How does an antibody hold a surface where acidic side chains, small polar groups and an exposed aromatic ring lie side by side? Burying polar atoms costs them their water, so a binder has to supply both shape and chemical partners. That was the problem posed by a Paenibacillus stress-response A/B barrel domain-containing protein, at a site spanning helices, a loop and a strand.

The target sequence, possibly a single domain, was: MVEHLVLFKLKETTTSDQRAEIVETLYTLASIEGIVEFSAGVNHSEEGKSNGFEVGMRIAFRDREALDAYLPSGQHQTTIGKIREHFADVIVLDYTH

The starting antibody Fv was: VH: EVQLLESGGDLIQPGGSLRLSCAASGVTFSNDPLSWVRQAPGKGLEWVSIIFAEGFTAYADSVKGRFTISRDNSKNTLYLQMHSLRAEDTAVYYCARYSLRTREEVWGKGTTVTVSS VL: DIVMTQSPSFLSASVGDRVTITCRASQGIYDGLAWYQQKPGKAPKLLIQAASKLQSGVPSRFSGSGSGTEFTLTISSLQPEDFATYYCQQYDTFPYTFGQGTKVEIK

Modelled complex:
């Protein structure tokens, strides 16, 4: 199983309503073939170690082929395109287990 | 065998409250999305709400602010808390579970809510 | 909200006929479309997801096609057990929405 972890830093102009809409939009990705677990949410860490990242997303894919098909897919690219205007930075971490 | 069973449907007056339950057997809900779908007598299907494992929820506009979906994985049960019920909420309410792993979907038999004076 | 419009609303057909039901989305939904079958007094049954992917145990006479805004469900040779109401549903954008349904009746 391949874990695809994504952290989003949003522009300072992003409102709390827009942040909720971003999470809602991310959840539409869960329907994409090859995804076996999905979650996304607003950061609520109080440790002071978030470095300004406000939204996290976790996708578990059944295998590496599913991740590789997801990344260039039109559904993925267009969904991200709906919300990309709010992004200040993105961190991605992939690992297999 | 995976089975879903809804309960809590009743006859209630407008403005009343009701809580529907959906219990699963033969499978744990785990990380799968759970939904409520309703069907008024003689009418088509209407999507009501969905909840994901980590608590993300979405609602149809017709129920926003009045209905709350929730899940209790320890009891393997889905809930729909309904407030400020209206005549147009009269329907059979189905719960459904969609498996992300298998891409299969299982539905309950439905529970009937009637909102009438 | 994305409005899903099915055509026709009613269809009268004979066993062995080829049946086509269309579903139009008010905006692009890619392949985020499912087809359901519902018989009287029963819960709906998922037939097809992702516009064209047949669910396990669904007969091969059922097929789906389309993307974007125009979708079709086809039954290549109608059987007695296929007389039912069929719904499309988009799951691309919240809130999810169903079409109004197509009732397939015996002629």
């Amino acid at each position: 199983m391949v874990e695809h972890l994504v952290l989003f830093k949003l522009k300072e102009t992003t409102t709390s309503d827009q942040r909720a809409e971003i999470v809602e939009t991310l959840y539409t990705l869960a329907s994409i073939e090859g995804i076996v677990e999905f979650s996304a949410g607003v950061n609520h860490s109080e440790e002071g170690k978030s470095n300004g990242f406000e939204v996290g997303m976790r996708i578990a894919f059944r295998d590496r082929e599913a991740l590789d098909a997801y990344l260039p897919s039109g559904q993925h690219q267009t969904t991200i395109g709906k919300i990309r205007e709010h992004f200040a930075d993105v961190i991605v971490l992939d690992y297999t287990h | 065998e995976v089975q879903l069973l809804e309960s809590g449907g009743d006859l209630i007056q407008p403005g009343g409250s009701l809580r529907l339950s959906c219990a699963a057997s033969g499978v744990t809900f785990s990380n799968d999305p759970l939904s409520w779908v309703r069907q008024a007598p003689g009418k088509g299907l209407e999507w009501v709400s969905i909840i994901f494992a980590e608590g993300f929820t979405a609602y149809a506009d017709s129920v926003k602010g009045r209905f709350t979906i929730s899940r209790d994985n320890s009891k393997n049960t889905l809930y729909l808390q309904m407030h400020s019920l209206r005549a147009e909420d009269t329907a059979v309410y189905y719960c459904a579970r969609y498996s992300l792993r298998t891409r299969e979907e299982v539905w309950g038999k439905g529970t009937t809510v009637t909102v009438s004076s | 909200d994305i409005v899903m419009t099915q055509s026709p609303s009613f269809l009268s057909a004979s066993v062995g006929d080829r049946v086509t039901i269309t579903c139009r989305a008010s905006q692009g939904i890619y392949d985020g479309l499912a087809w359901y079958q519902q018989k009287p007094g029963k819960a709906p049954k998922l037939l097809i997801q992702a516009a064209s992917k047949l669910q396990s145990g669904v007969p091969s006479r059922f097929s789906g096609s389309g993307s974007g805004t125009e979708f079709t469900l086809t039954i290549s040779s109608l059987q007695p057990e296929d007389f039912a109401t069929y719904y499309c549903q988009q799951y691309d954008t919240f809130p999810y929405t169903f079409g109004q349904g197509t009732k397939v009746e015996i002629k």

Numbering runs sequentially along each chain. I label antibody residues heavy or light; the rest belong to the target. Every structure and binding outcome here was computed, and none was measured. A script chose the substitutions, and each mutant was compared with the template, the best design up to then.

## Heavy F56M

Heavy Phe56, in CDR-H2, lay against Glu24 and Tyr27 on a target helix. With F56M, the binder was expected to bind far less tightly. No reliable pose emerged. Methionine is hydrophobic too, but probably could not reproduce the ring's fit.

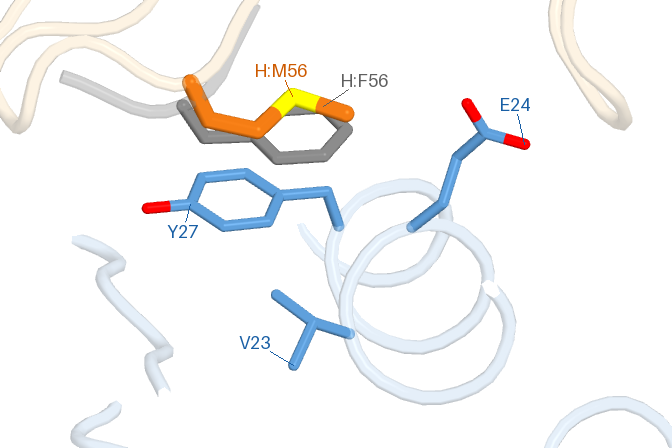
Heavy F56M near Val23, Glu24 and Tyr27, with the old side chain gray, the new one orange and target residues blue. Here and below, any dashes link polar atoms that lie close in one sampled model; some don't hold up in repeat predictions, and the text doesn't count them.

## Light Y30N

Light Tyr30, in CDR-L1, rested on Thr78 and hydrogen-bonded to it. The Y30N mutant was predicted to bind much more weakly than the template. Its placement was uncertain; asparagine can hydrogen-bond, but likely lacked the reach and surface.

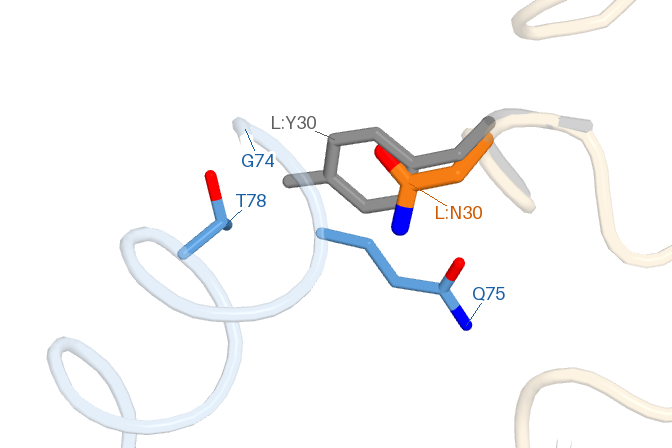
Light Y30N, overlaid on the earlier pose, near Gly74, Gln75 and Thr78.

## Light F94L

Light Phe94, in CDR-L3, covered Glu24, Tyr27 and Thr28. F94L was one to drop, predicted to bind far worse. The complex could not be modelled confidently. Perhaps leucine's branched shape covered this helix face less well than a flat ring.

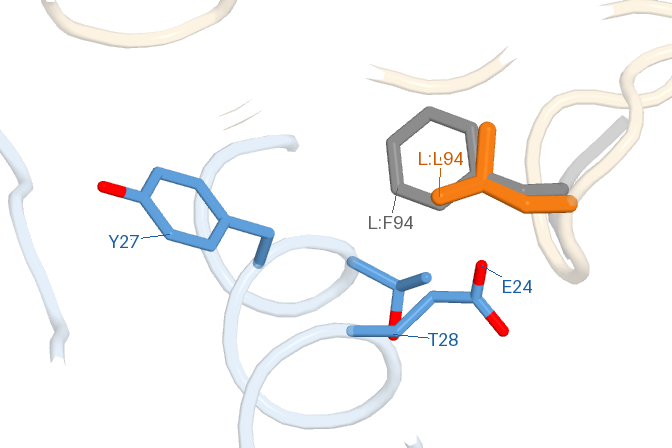
Light F94L beside Glu24, Tyr27 and Thr28.

## Heavy F56L + light F94G

This mutant replaced both phenylalanines touching Glu24 and Tyr27. With the pair, the binder was expected to hold far less tightly. There was no trustworthy pose. Lost aromatic packing was a plausible cause, though this mutant could not apportion it.

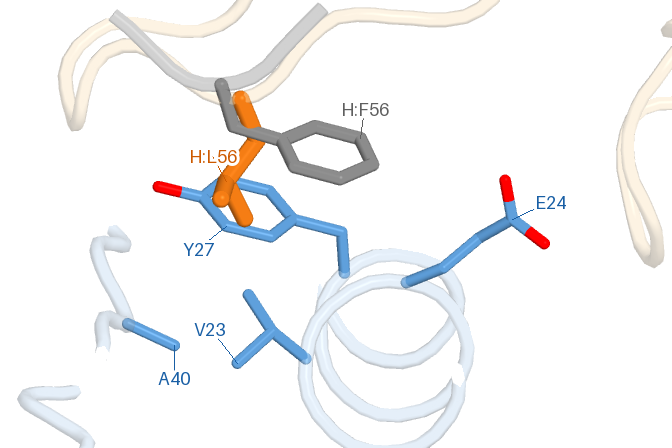
Heavy F56L, overlaid on the earlier pose, near Val23, Glu24, Tyr27 and Ala40.

## Light K53L

Light Lys53, in CDR-L2, formed a salt bridge with Glu33 in the target's loop. K53L was predicted to give far weaker binding than the template. The pose became uncertain, possibly because leucine left that carboxylate without a countercharge.

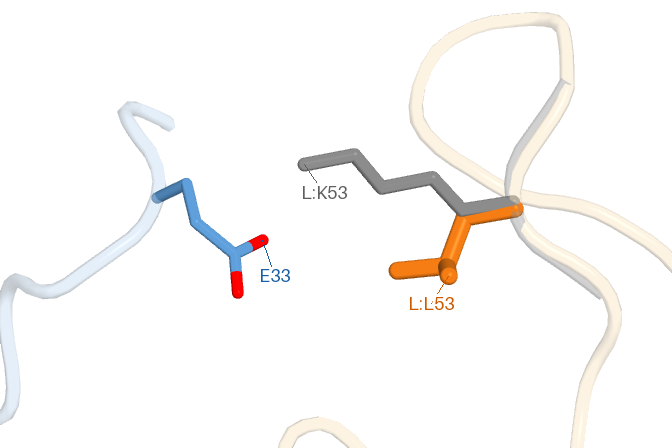
Light K53L, overlaid on the earlier pose, beside Glu33.

## Light Y30I

Here isoleucine replaced light Tyr30, the partner of Thr78. This was a mutant to discard, with far worse predicted binding. No dependable pose was found, suggesting that hydrophobicity alone could not replace the longer aromatic side chain.

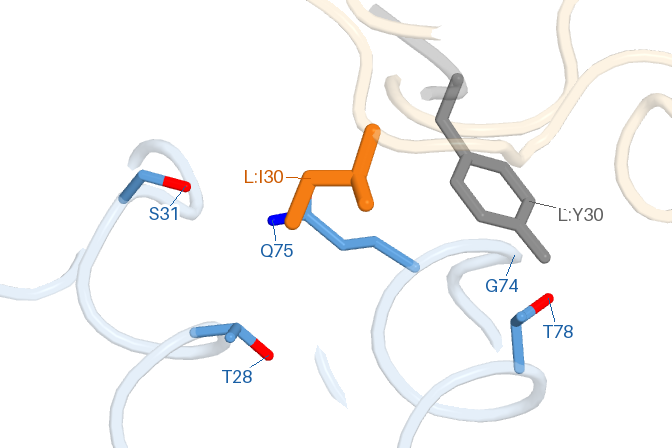
Light Y30I among Thr28, Ser31, Gly74, Gln75 and Thr78.

## Heavy F56L

Leucine alone now replaced heavy Phe56 against Glu24 and Tyr27. With F56L, the binder was expected to bind far less tightly, and its pose was unresolved. This substitution therefore needed no help from light F94G to do damage, again pointing to ring shape.

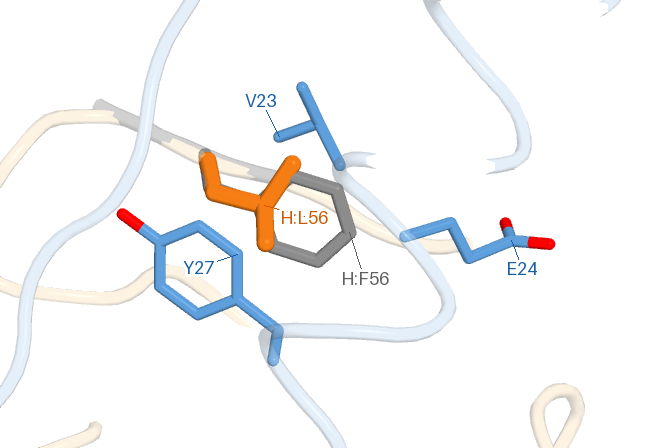
Heavy F56L, overlaid on the earlier pose, near Val23, Glu24 and Tyr27.

## Heavy F52Y

Heavy Phe52, in CDR-H2, sat against Tyr27 and Ala30. The F52Y mutant was predicted to bind more strongly, and it became the template. Tyrosine kept the same neighbours and showed no new hydrogen bond, so the contacts did not explain the gain.

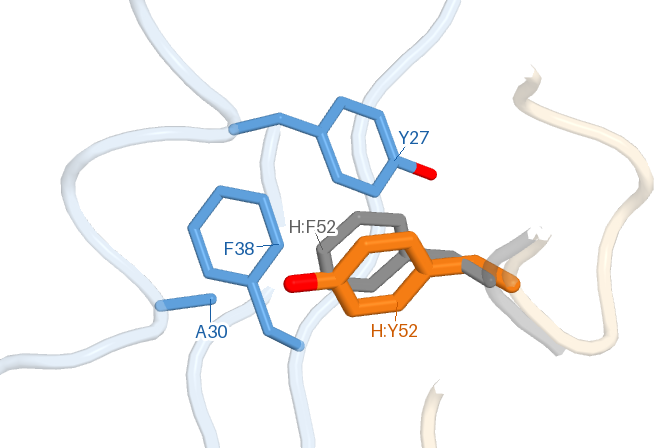
Heavy F52Y near Tyr27, Ala30 and Phe38.

## Heavy R101A + R103K

In CDR-H3, heavy Arg101 leaned on Val36 and formed a salt bridge with Glu37, while heavy Arg103 hydrogen-bonded to the backbone of Ser31, Ile32 and Ile35. The double mutant was a reject, predicted to bind far worse. Alanine only grazed Val36, and lysine retained just the Ile35 bond. Arginine's broad guanidinium group can bridge several carbonyls, which may have mattered, but so may the lost salt bridge.

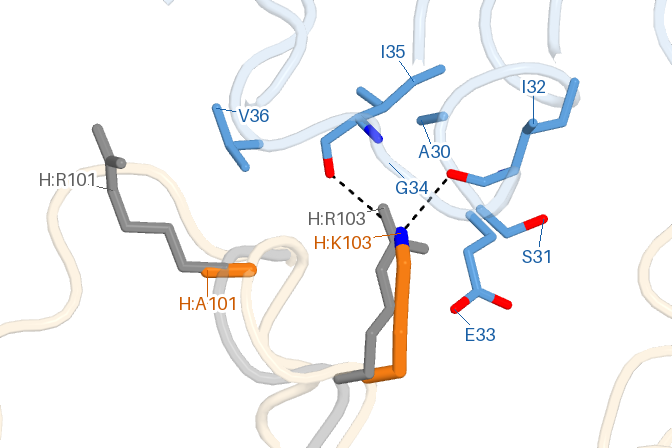
Heavy R101A + R103K along the target stretch from Ala30 to Val36.

## Light G32N

Light Gly32, in CDR-L1, had no steady contact with the target. With G32N, the binder was expected to bind more tightly, and this became the template. The new amide hydrogen-bonded to Ser31, apparently supplying a polar partner where glycine had offered no side chain.

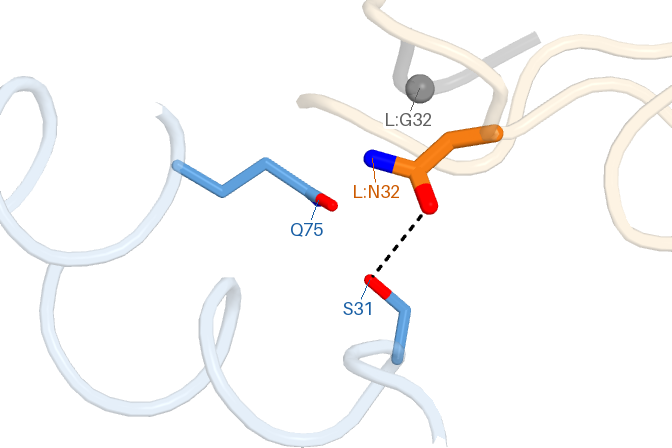
Light G32N near Ser31 and Gln75.

## Heavy F56Y

This substitution added a hydroxyl to heavy Phe56, beside Glu24 and Tyr27. The mutant was predicted to show far weaker binding than the template. Tyrosine kept those neighbours and reached Val23, but heavy Arg103 lost its bond to the Ser31 backbone. The hydroxyl may have crowded a nonpolar spot and shifted the antibody.

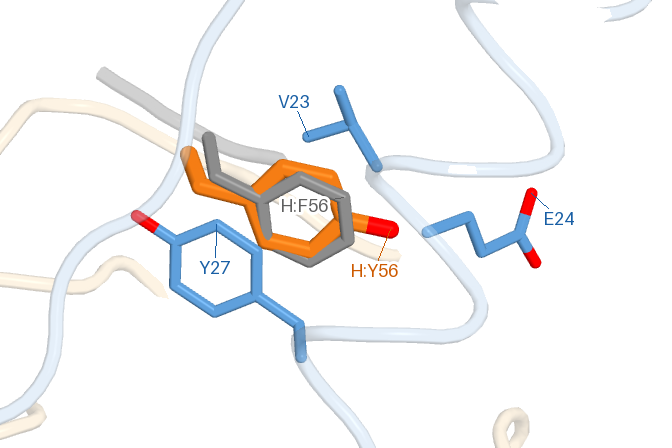
Heavy F56Y against Val23, Glu24 and Tyr27.

## Heavy F29I

Heavy Phe29, in CDR-H1, made no lasting target contact. F29I was one to drop, predicted to bind worse. Isoleucine made no such contact either, so any effect was probably indirect, perhaps through the packing that supports this loop.

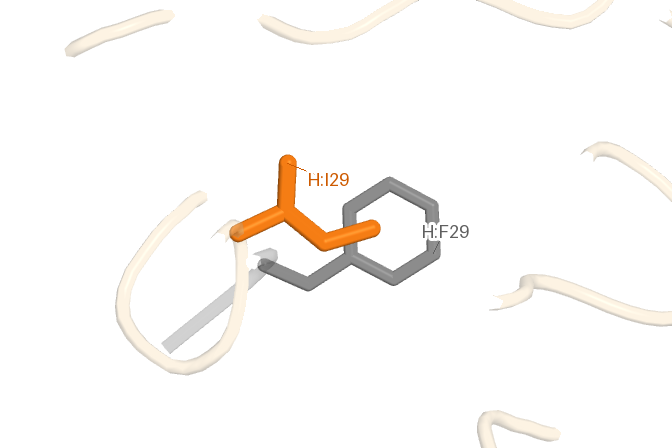
Heavy F29I, with no target residue close enough to draw.

## Light D92I + T93D

Light Asp92, in CDR-L3, had begun with a salt bridge to Lys82, but by now only brushed Thr28 and Gln75. Light Thr93 skimmed Thr28 and Lys82. With D92I + T93D, the binder was expected to bind more tightly, and both were carried forward. The contacts stayed just as faint and left the gain unexplained. Moving the negative charge might have suited Lys82, but neither substitution was tested alone.

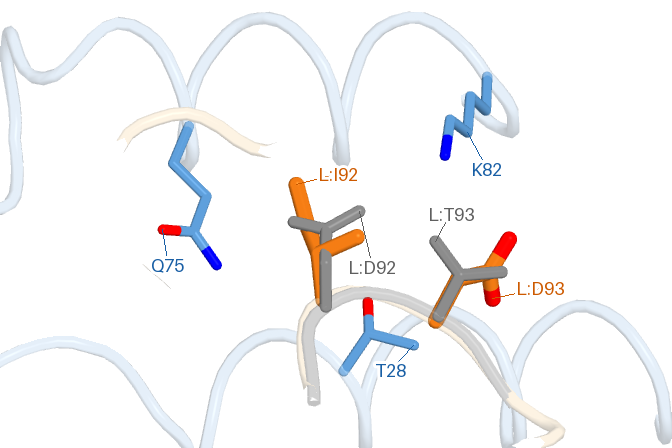
Light D92I + T93D near Thr28, Gln75 and Lys82.

## Heavy F56Y on the new template

Heavy Phe56 still rested on Glu24 and Tyr27. The F56Y mutant was predicted to bind much more weakly than this template too. Tyrosine again reached Val23, and this time light Phe94 lost contact with Glu24. Both results suggested that accommodating the hydroxyl disturbed contacts elsewhere.

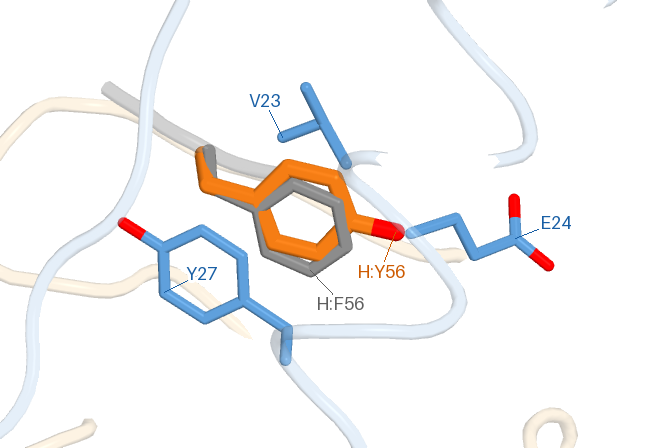
Heavy F56Y beside Val23, Glu24 and Tyr27.

## Heavy Y52F + light Y30F

Heavy Tyr52 touched Tyr27 and Ala30. Light Tyr30 now lay across Gly74, Gln75 and Thr78, hydrogen-bonding to Thr78 and the Gly74 backbone. Removing both hydroxyls brought no predicted gain or loss, and the template stayed. Both rings kept their packing, although light Phe30 could not make those bonds. The rings seemed to matter more than the hydroxyls, though opposing effects could have cancelled.

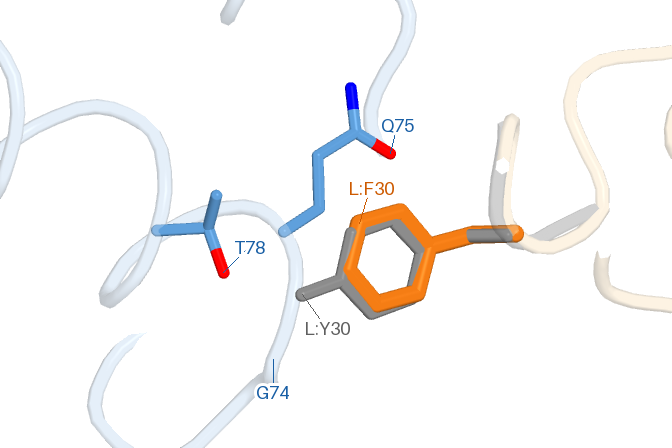
Light Y30F against Gly74, Gln75 and Thr78.

## Heavy E54G

Heavy Glu54, in CDR-H2, touched Ser39 on the target's strand. With E54G, the binder was expected to bind about as tightly, so the template was retained. Glycine made no steady contact, implying that the glutamate contributed little overall.

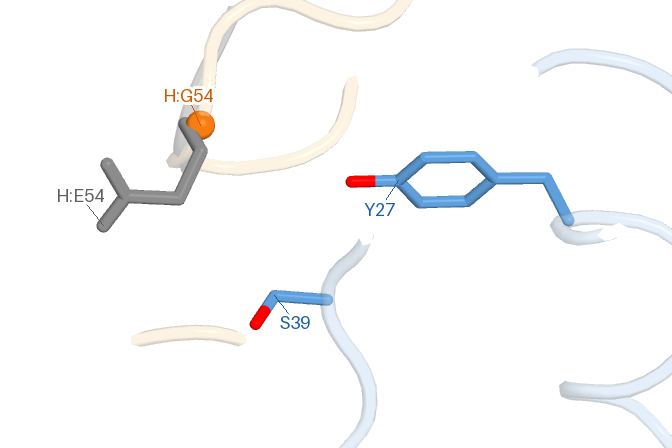
Heavy E54G near Tyr27 and Ser39.

## Light Y30N on the new template

Light Tyr30 still packed and hydrogen-bonded along Gly74, Gln75 and Thr78. Y30N was predicted to give far weaker binding than the template. Asparagine scarcely reached Gln75. Since phenylalanine had been tolerated in a double mutant, the missing ring was the likelier cause.

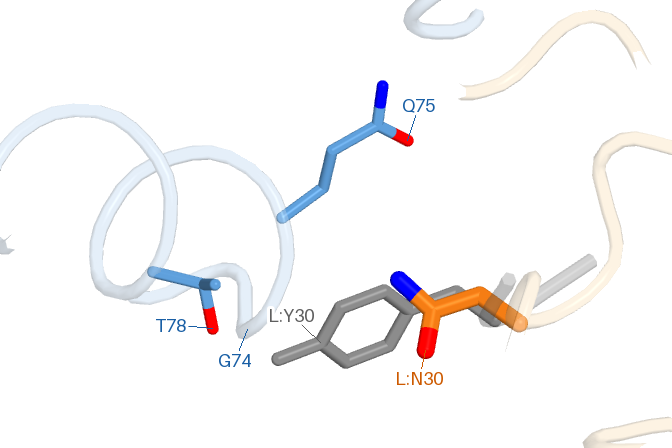
Light Y30N near Gly74, Gln75 and Thr78.

## Heavy Y52K + F56S

These heavy-chain rings shared Tyr27, with heavy Tyr52 also touching Ala30 and heavy Phe56 touching Glu24. The mutant was one to discard, predicted to bind far worse. No credible pose remained. Polar side chains probably left the helix poorly covered, but their separate effects were unknown.

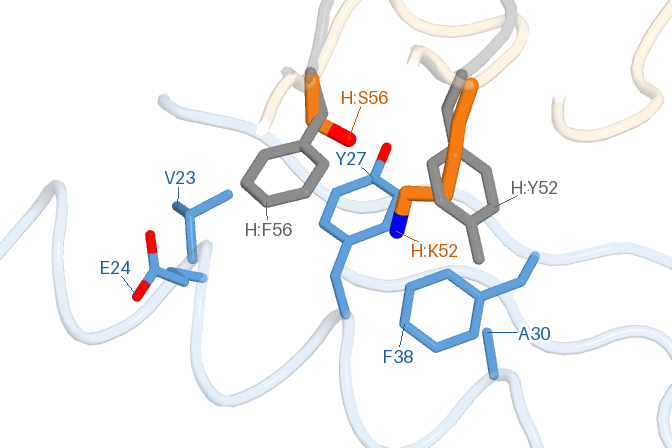
Heavy Y52K + F56S, overlaid on the earlier pose, near Val23, Glu24, Tyr27, Ala30 and Phe38.

## What the target asked for

The best design carried heavy F52Y and light G32N + D92I + T93D. It was predicted to bind far better than the start, with a confidently modelled interface.

Its sequence was: VH: EVQLLESGGDLIQPGGSLRLSCAASGVTFSNDPLSWVRQAPGKGLEWVSIIYAEGFTAYADSVKGRFTISRDNSKNTLYLQMHSLRAEDTAVYYCARYSLRTREEVWGKGTTVTVSS VL: DIVMTQSPSFLSASVGDRVTITCRASQGIYDNLAWYQQKPGKAPKLLIQAASKLQSGVPSRFSGSGSGTEFTLTISSLQPEDFATYYCQQYIDFPYTFGQGTKVEIK

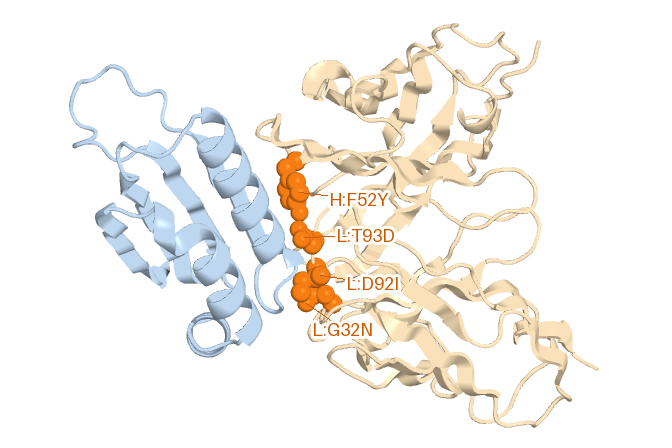
The final complex, target pale blue and binder pale orange, with side chains that differ from the start as orange spheres.

So what did the predictions favor? Above all, they favored aromatic rings on the helices. Around Tyr27, that meant phenylalanine at heavy 56 and light 94, and tyrosine, or possibly phenylalanine, at heavy 52. Light 30 wanted a ring against Gly74 through Thr78, with its hydroxyl apparently optional.

Polar groups were favored where they had partners: light Asn32 bonded to Ser31 and, in the final model, Gln75; heavy Arg101 met Glu37; and heavy Arg103 held the loop backbone. The arginines were only tested together. Light Lys53 also seemed worth keeping, although its Glu33 salt bridge was not among the final contacts. Heavy Leu100 on Val36 and Glu37, and light Tyr91 on Ser31, persisted untested. Light Ile92 and Asp93 were favored as a pair, while heavy 54 tolerated losing its side chain.

The predictions argued against trading the contacting rings for aliphatic or small polar residues, adding a hydroxyl at heavy 56, stripping out those positive charges, or assuming that a residue away from the target, like heavy Phe29, was free to change.